A phenylalanine on one strand of large ribosomal subunit protein bL21 offers its ring to a binder, beside a patch of aliphatic side chains edged with polar residues. Here that target meets a 94-residue helical minibinder. Every structure and effect described comes from computational prediction, not measurement.

Target sequence: MYAIIETGGKQYRVQEGDILEVEKLGCEAGSVYSFDKVLAVAKDDGTVDFGKPYLKDVKVDAKVLEHGKGKKIIVFKYKPKKNERKKRGHRQPFTRVQIEKIM

Starting binder: DDEDVEEALYALKKFKKKAKKLTLKKLMQKFVFLIAKFLLLFEEISEKKYEEAYKIIKSFSKEFKKAAKRGDKEKMVKLIISFMYKMIKLLEKQ

Computed backbone of the complex, before any changes:
């Protein structure tokens, strides 16, 4: 059984026990966060339920493990009068979660 | 809308490169993921386009299920590619 969730403008296929990094959530590490934007649930019997676009009575609970900042993301800026791209370091804030239950 | 078409074309290109390496299970998961993404996109555009997408999804899902039951990975790959082209065409319609 797995679900497809949306958070931070991105979609993820998740199963219970999965660990993933998502856009930073506004909650404390150690708490349980509930993802309520669930696009689909694929059941073990092979049936798949799709939302319009979200399923109404489905939530995905996850344990918030930590907040952090990811790798530097090099941002290229093109300047028309100067044929050099300017490199700037930027680290995206993230939240690491472990999926506990798909309900 | 033009950014959505470009993103979908990029996803199609990446799928074509990886398709031969995917297992039956991963092909099924990919199709479900693509359906979910396109339904989300079309819901944001209009109810009419959402309904058109849904009809295409029903048709492709029937054929995809048949191919999956017989383990026909080549047909599953062809169906996903055709499905993505149909979705991209629908995104391009004014």
């Amino acid at each position: 059984m797995y679900a497809i969730i949306e958070t931070g403008g991105k979609q993820y296929r998740v199963q219970e026990g999965d660990i993933l990094e998502v856009e930073k959530l506004g909650c404390e590490a150690g708490s349980v966060y509930s993802f309520d934007k669930v696009l689909a649930v694929a059941k073990d019997d092979g049936t798949v339920d799709f939302g319009k676009p979200y399923l109404k009575d489905v939530k995905v609970d996850a344990k918030v493990l930590e907040h952090g900042k990811g790798k530097k993301i090099i941002v290229f800026k093109y300047k028309p009068k100067k044929n050099e791209r300017k490199k700037r370091g930027h680290r995206q804030p993230f939240t690491r979660v472990q999926i506990e239950k798909i309900m | 809308d033009d950014e959505d078409v470009e993103e979908a074309l990029y996803a199609l290109k990446k799928f074509k490169k990886k398709a031969k390496k995917l297992t039956l299970k991963k092909l099924m998961q990919k199709f479900v993921f693509l359906i979910a993404k396109f339904l989300l996109l079309f819901e944001e555009i209009s109810e009419k386009k959402y309904e058109e997408a849904y009809k295409i999804i029903k048709s492709f899902s029937k054929e995809f299920k048949k191919a999956a039951k017989r383990g026909d990975k080549e047909k599953m790959v062809k169906l996903i590619i055709s499905f993505m082209y149909k979705m991209i065409k629908l995104l391009e319609k004014q």

The binder lays helix 2 across target Ile4, Leu39 and Phe50, while helix 3 reaches the target loop from Gly51 to Tyr54. Substitutions are always in the binder, and each mutant is built from, and compared with, the best design so far.

## Mutant 1

p.Glu43Asp shortens a side chain resting on target Pro53, and p.Lys65Tyr replaces one with no steady contact. Given these, the model expects greatly diminished binding. Asp43 still meets the proline and Tyr65 grazes target Gly46, so the contacts do not explain the loss.

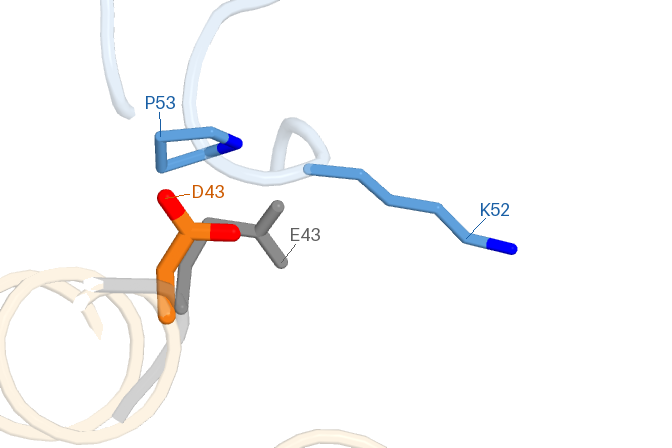
p.Glu43Asp near target Lys52 and Pro53, with the old side chain gray, the new one orange and target residues blue. Each close-up shows one of several predicted models, with close polar atoms joined by dashes; the text counts only contacts that most of the models share.

## Mutant 2

p.Phe33Met replaces a ring lying on target Ile4, Gln11 and Tyr12, while p.Ser61Asn and p.Lys65Tyr alter residues without steady contacts. As a result, predicted affinity decreases. Met33 keeps the ring's partners and adds target Arg13, Tyr65 meets target Gly46, and Asn61 stays free. No lost contact accounts for the decline.

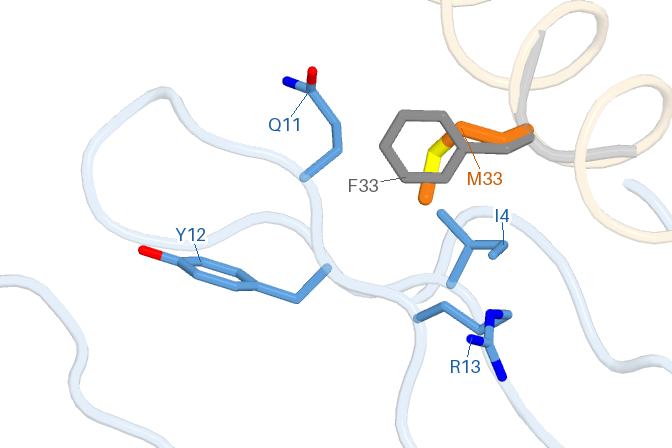
p.Phe33Met beside target Ile4, Gln11, Tyr12 and Arg13.

## Mutant 3

p.Phe33Trp enlarges that same ring, and p.Ala36Trp replaces a methyl nestled against target Ile4, Leu39 and Phe50. p.Tyr50Thr removes a residue that touches target Lys52 and hydrogen-bonds to the target Gly51 backbone. Calculations indicate that these strongly disfavor complex formation. No reliable pose emerges; tryptophan may be too bulky, particularly in alanine's place.

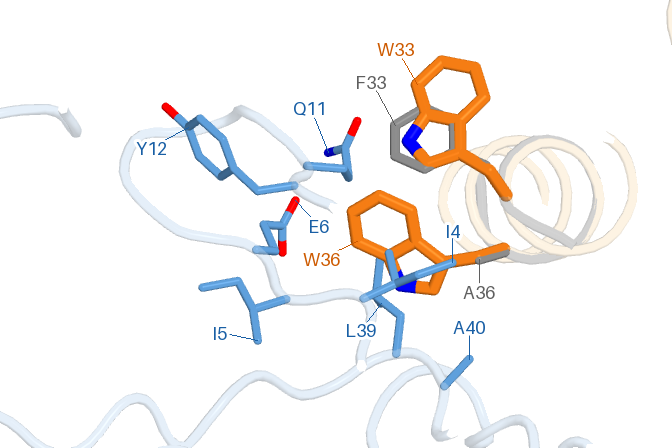
p.Ala36Trp and p.Phe33Trp overlaid on the earlier pose, near target Ile4, Gln11 and Leu39.

## Mutant 4

p.Ser61Asn and p.Lys65Tyr return alone, at helix 3 positions lacking steady contacts. The pair is worth a look because it severely impairs predicted binding. The model cannot place the binder with confidence. Mutant 2 differs only by Met33 and fares less badly, suggesting that methionine helps in this background.

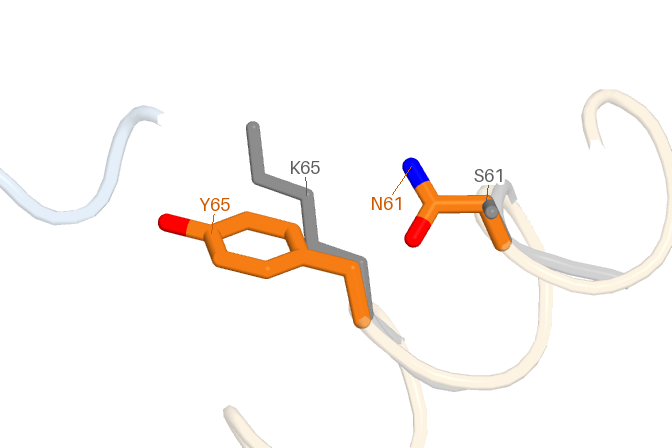
p.Lys65Tyr and p.Ser61Asn overlaid on the earlier pose, with no target residue close enough to draw.

## Mutant 5

p.Ala36Gly deletes the methyl facing target Ile4, Leu39 and Phe50, and p.Leu79Val shrinks a helix 4 residue outside the interface. At a quick pass, these seem to hurt modelled binding badly. The pose becomes uncertain. Glycine may leave a cavity and loosen the helix, although Val79 could also disturb the fold.

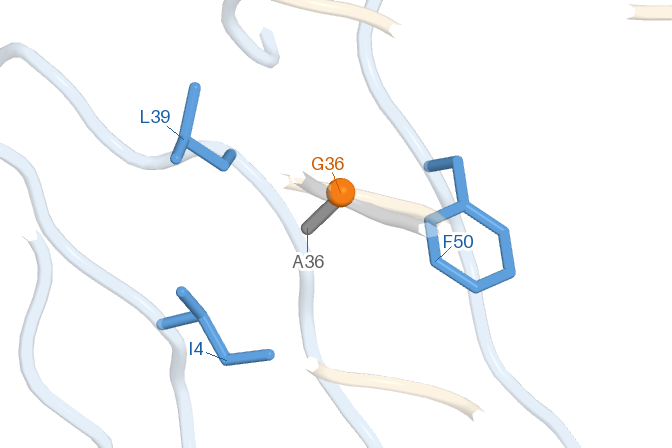
p.Ala36Gly overlaid on the earlier pose, facing target Ile4, Leu39 and Phe50.

## Mutant 6

p.Ile35Val and p.Leu39Glu change residues that lean on target Phe50, and p.Glu43Asp shortens the one on target Pro53. Given these, expected binding is much diminished. Val35 and Asp43 keep their partners, but Glu39 only skims target Phe50 through Pro53. The binder shifts, and its Leu40 leaves target Leu39. A carboxylate probably suits this nonpolar surface poorly.

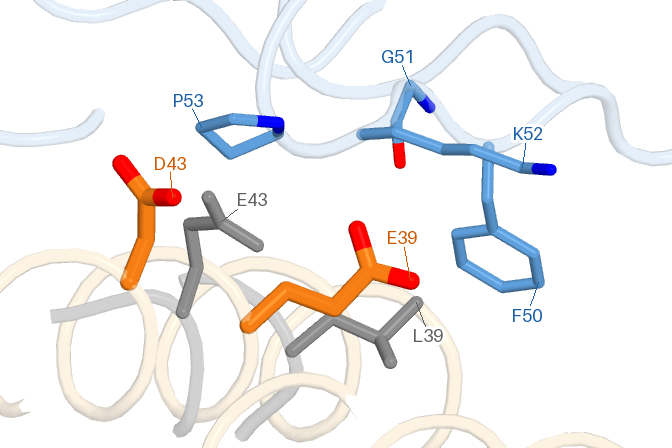
p.Glu43Asp and p.Leu39Glu along target Phe50, Gly51, Lys52 and Pro53.

## Mutant 7

p.Leu40Arg replaces a leucine touching target Gln11, Leu39, Pro53 and Tyr54. p.Glu43Met changes another neighbor of that proline, and p.Tyr50Asn removes the ring at target Gly51 and Lys52. Predicted affinity roughly holds. Arg40 leaves target Gln11 but forms a salt bridge with target Glu6 and a hydrogen bond to target Tyr54. Met43 adds target Lys52, while Asn50 loses contact. Gains and losses may cancel, and the starting design stays.

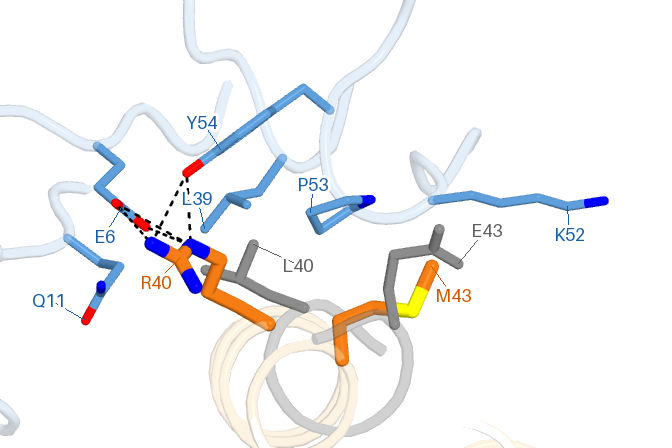
p.Leu40Arg and p.Glu43Met near target Glu6, Lys52, Pro53 and Tyr54.

## Mutant 8

p.Phe33Ser strips the ring from target Ile4, Gln11 and Tyr12, while p.Ile35Val and p.Glu43Met alter contacts with target Phe50 and Pro53, respectively. Calculations indicate that the set strongly disfavors the complex. No dependable pose remains, plausibly because the smaller serine and valine cover too little nonpolar surface.

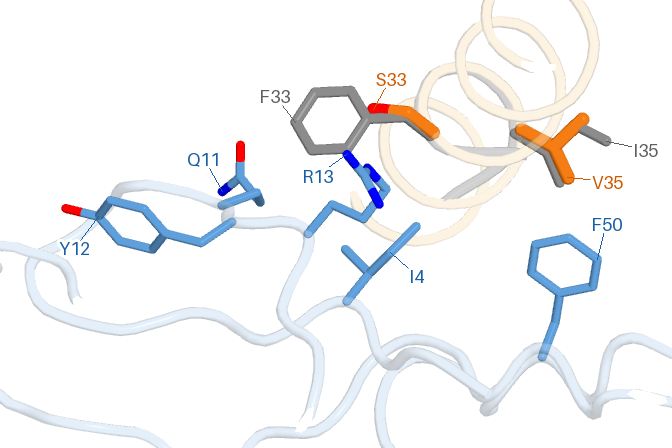
p.Phe33Ser and p.Ile35Val overlaid on the earlier pose, near target Ile4, Gln11 and Phe50.

## Mutant 9

p.Gln29Leu changes a residue against target Tyr2 and Arg13, p.Leu39Ile one against target Phe50, and p.Tyr50His the ring at target Gly51 and Lys52. The combination deserves a look because it sharply impairs predicted binding. Leu29 keeps its partners and Ile39 adds target Pro53, but His50 disengages. The pose shifts, pulling binder Val32 off target Phe50 and binder Leu40 off target Pro53. Other contacts form, leaving the cause unclear.

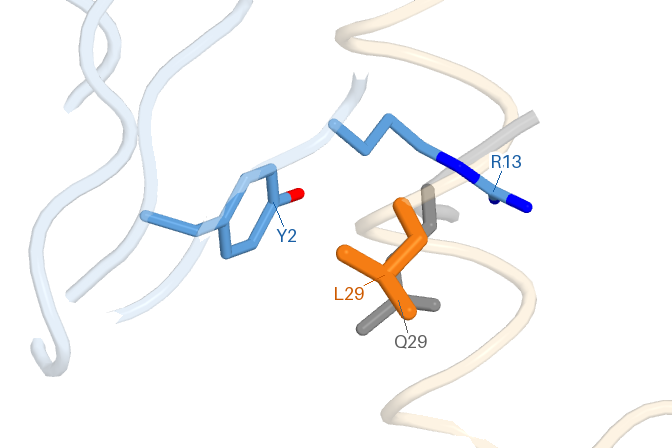
p.Gln29Leu beside target Tyr2 and Arg13.

## Mutant 10

p.Phe33Met changes the ring over target Ile4, Gln11 and Tyr12, and p.Lys37Tyr replaces a lysine lying on that glutamine. At first glance, they seem very harmful to modelled binding. The binder's placement is unreliable. Since methionine keeps its contacts in mutant 2, the rigid Tyr37 is the likelier problem.

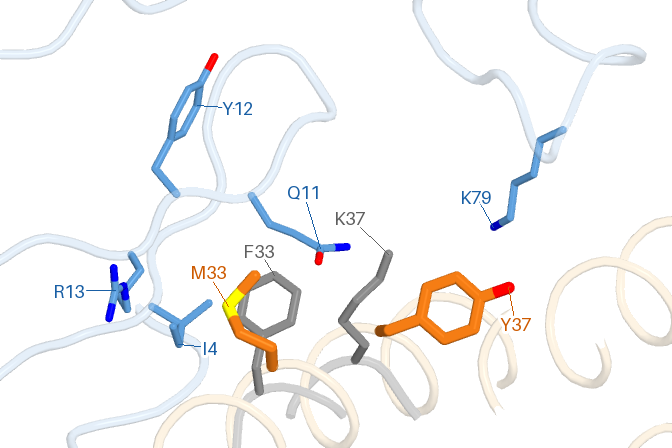
p.Phe33Met and p.Lys37Tyr near target Ile4, Gln11, Tyr12 and Arg13.

## Mutant 11

p.Gln29Leu alters the contact with target Tyr2 and Arg13, p.Val32Asn that with target Val48 and Phe50, and p.Ala36Val that with target Ile4, Leu39 and Phe50. Given these, the model expects far weaker binding. It finds no convincing pose. Burying a polar amide and crowding the alanine's site could both contribute.

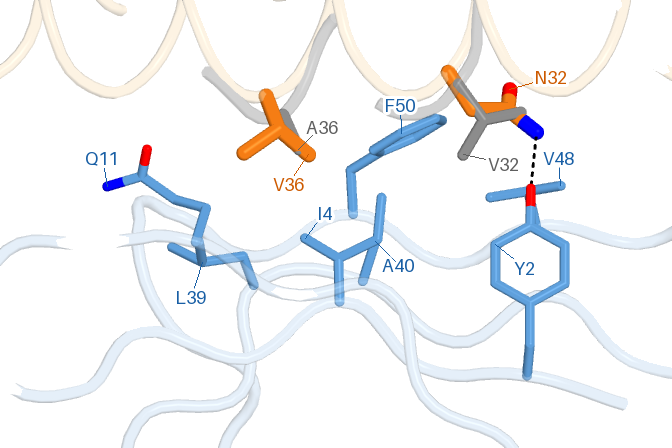
p.Val32Asn and p.Ala36Val near target Ile4, Leu39, Val48 and Phe50.

## Mutant 12

p.Gln29Asp shortens the residue on target Tyr2 and Arg13, and p.Leu40Asn replaces the leucine spanning target Gln11, Leu39, Pro53 and Tyr54. Predicted affinity falls steeply as a result. The docking becomes uncertain. Asparagine probably offers neither leucine's nonpolar surface nor arginine's reach, though Asp29 may share the blame.

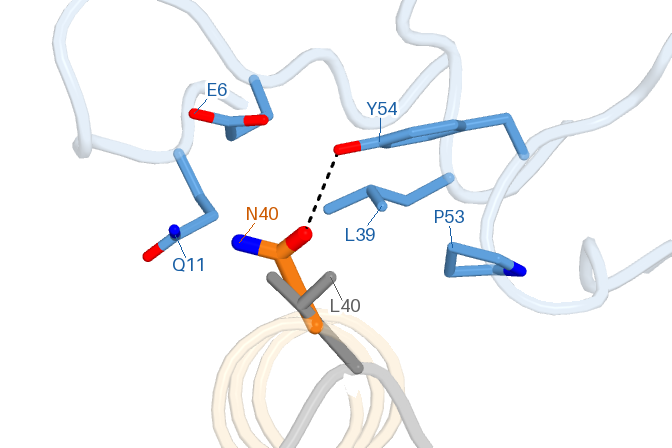
p.Leu40Asn among target Glu6, Gln11, Leu39, Pro53 and Tyr54.

## Mutant 13

p.Ala36Val enlarges the residue facing target Ile4, Leu39 and Phe50, p.Leu40Val shortens its broadly connected neighbor, and p.Glu43Leu changes the contact with target Pro53. Calculations indicate that these heavily disfavor association. Val36 and Leu43 keep their partners, but Val40 reaches only target Leu39, and binder Lys37 leaves target Gln11. Lost reach at position 40 is a likely contributor.

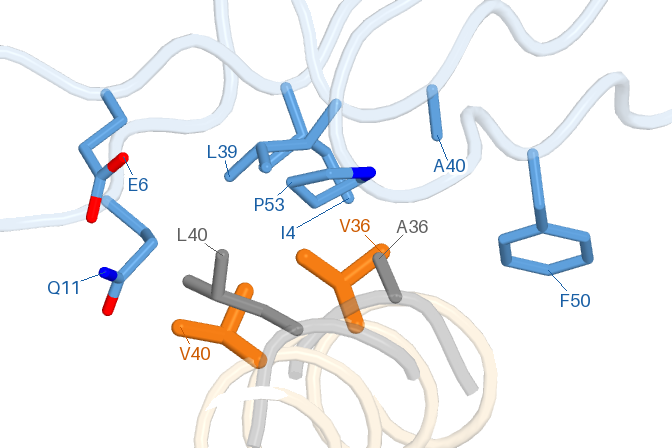
p.Ala36Val and p.Leu40Val near target Ile4, Leu39, Phe50 and Pro53.

## Mutant 14

p.Leu22Met changes a loop residue outside the interface, and p.Phe33Met replaces the ring on target Ile4, Gln11 and Tyr12. p.Tyr50Phe removes the hydroxyl from the residue at target Gly51 and Lys52. These merit a look because they improve predicted binding, and all are carried forward.

Met22 stays clear of the target, Met33 lets go of target Tyr12, and binder Phe50 lies on target Lys52 and Pro53 without the old hydrogen bond. The pose shifts: binder Val32 trades target Phe50 for Ile4, binder Lys37 hydrogen-bonds to target Gln11, and binder Tyr54 meets target Lys52. The helices may seat better, but mutant 9 shares these rearrangements, so they cannot be the whole explanation.

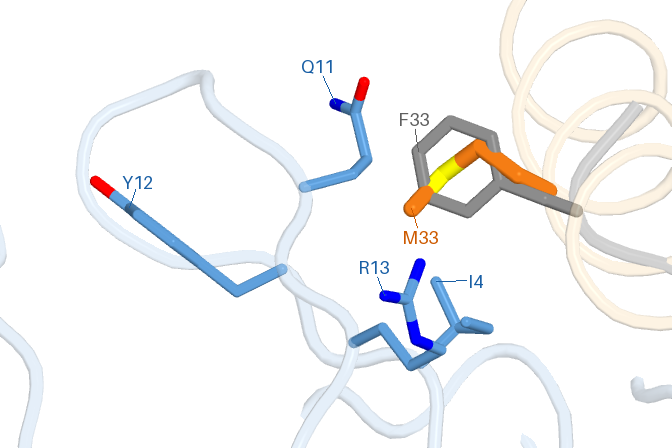
p.Phe33Met near target Ile4, Gln11, Tyr12 and Arg13.

## Mutant 15

p.Glu3Arg replaces a residue grazing target Lys81, and p.Ser61Asn one that now brushes target Phe50. On a quick pass, the pair seems to help modelled binding, and both are kept. Arg3 makes no steady contact, whereas Asn61 rests on target Phe50 and hydrogen-bonds to the target Val48 backbone. Asparagine makes no such contacts in mutant 2, so any benefit may depend on the shifted pose or on avoiding Tyr65.

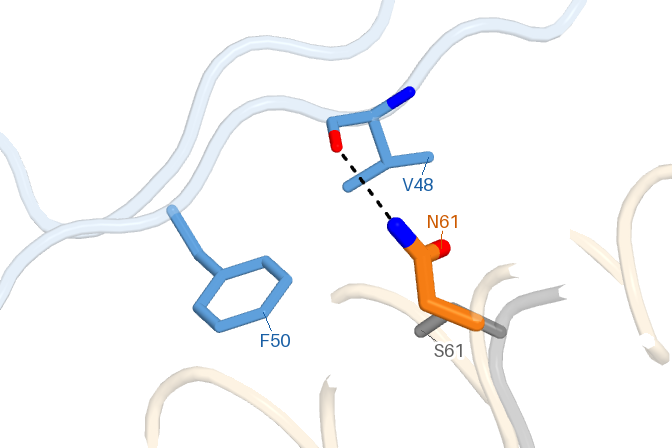
p.Ser61Asn beside target Val48 and Phe50.

## Mutant 16

p.Gln29Glu replaces a glutamine that touches target Tyr2 and now hydrogen-bonds to target Arg13. p.Met33Leu changes the residue on target Ile4 and Gln11. p.Lys65Ala truncates a lysine now lying along target Gly46 and hydrogen-bonded to target Thr47. Given these, expected binding is diminished. Glu29 forms a salt bridge with the arginine, but Leu33 disengages and Ala65 merely brushes the glycine. The lost contacts apparently outweigh the charge pair.

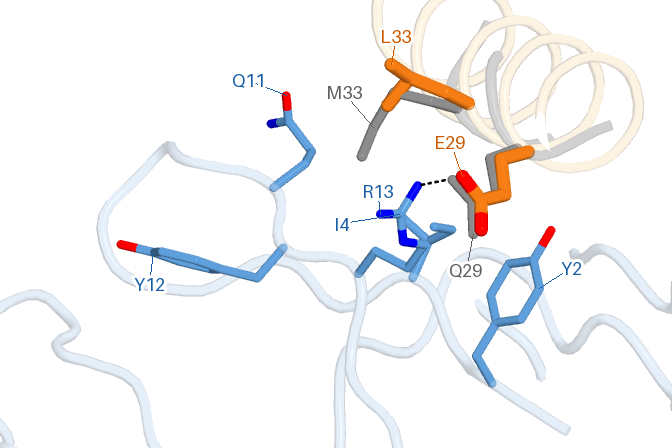
p.Gln29Glu and p.Met33Leu near target Tyr2, Ile4, Gln11 and Arg13.

## Mutant 17

p.Lys65Leu changes the residue on target Gly46 and Thr47, while p.Glu74Lys and p.Gln94Asn lie outside the interface. Predicted affinity holds about level, and none is kept. Leu65 retains the packing without the hydrogen bond, suggesting that the bond is dispensable. Lys74 and Asn94 remain off the target.

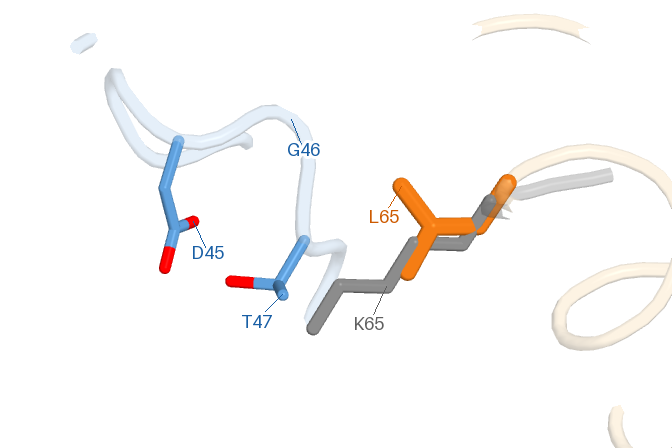
p.Lys65Leu beside target Asp45, Gly46 and Thr47.

## What the target wants

The best design overall is mutant 15, carrying p.Glu3Arg, p.Leu22Met, p.Phe33Met, p.Tyr50Phe and p.Ser61Asn. Its interface is confidently modelled, and its predicted binding is far better than at the start.

Final binder: DDRDVEEALYALKKFKKKAKKMTLKKLMQKFVMLIAKFLLLFEEISEKKFEEAYKIIKSFNKEFKKAAKRGDKEKMVKLIISFMYKMIKLLEKQ

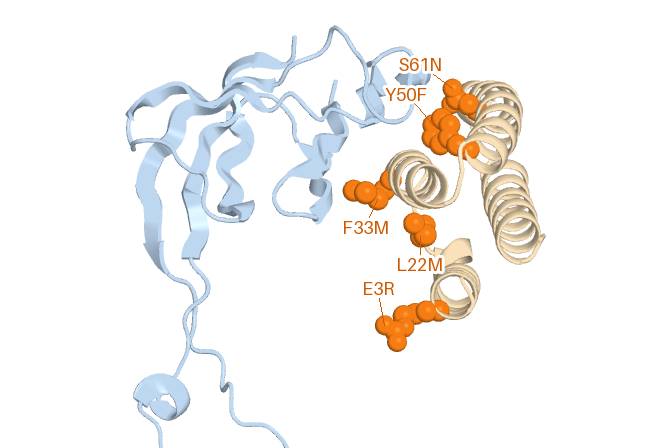
The final complex, with the target pale blue, the binder pale orange and side chains that differ from the start as orange spheres.

Because substitutions come in groups, preferences at single positions are inferences. The predictions favor a nonpolar face on binder helix 2: Val32, Met33 and a small Ala36 around target Ile4, with Ile35 and Leu39 on target Phe50. Position 40 appears to need reach toward target Pro53 and Tyr54, supplied by leucine or possibly arginine. At the rim, binder Gln29 and Lys37 hydrogen-bond to target Arg13 and Gln11, respectively.

On helix 3, the predictions favor phenylalanine at 50 against target Lys52 and Pro53, asparagine at 61 to meet the target Val48 backbone, and lysine or leucine at 65 along target Gly46 and Thr47. They weigh against designs with glycine or larger side chains at 36, short ones at 33 or 40, polar ones at 32 or 39, or tyrosine at 37 or 65.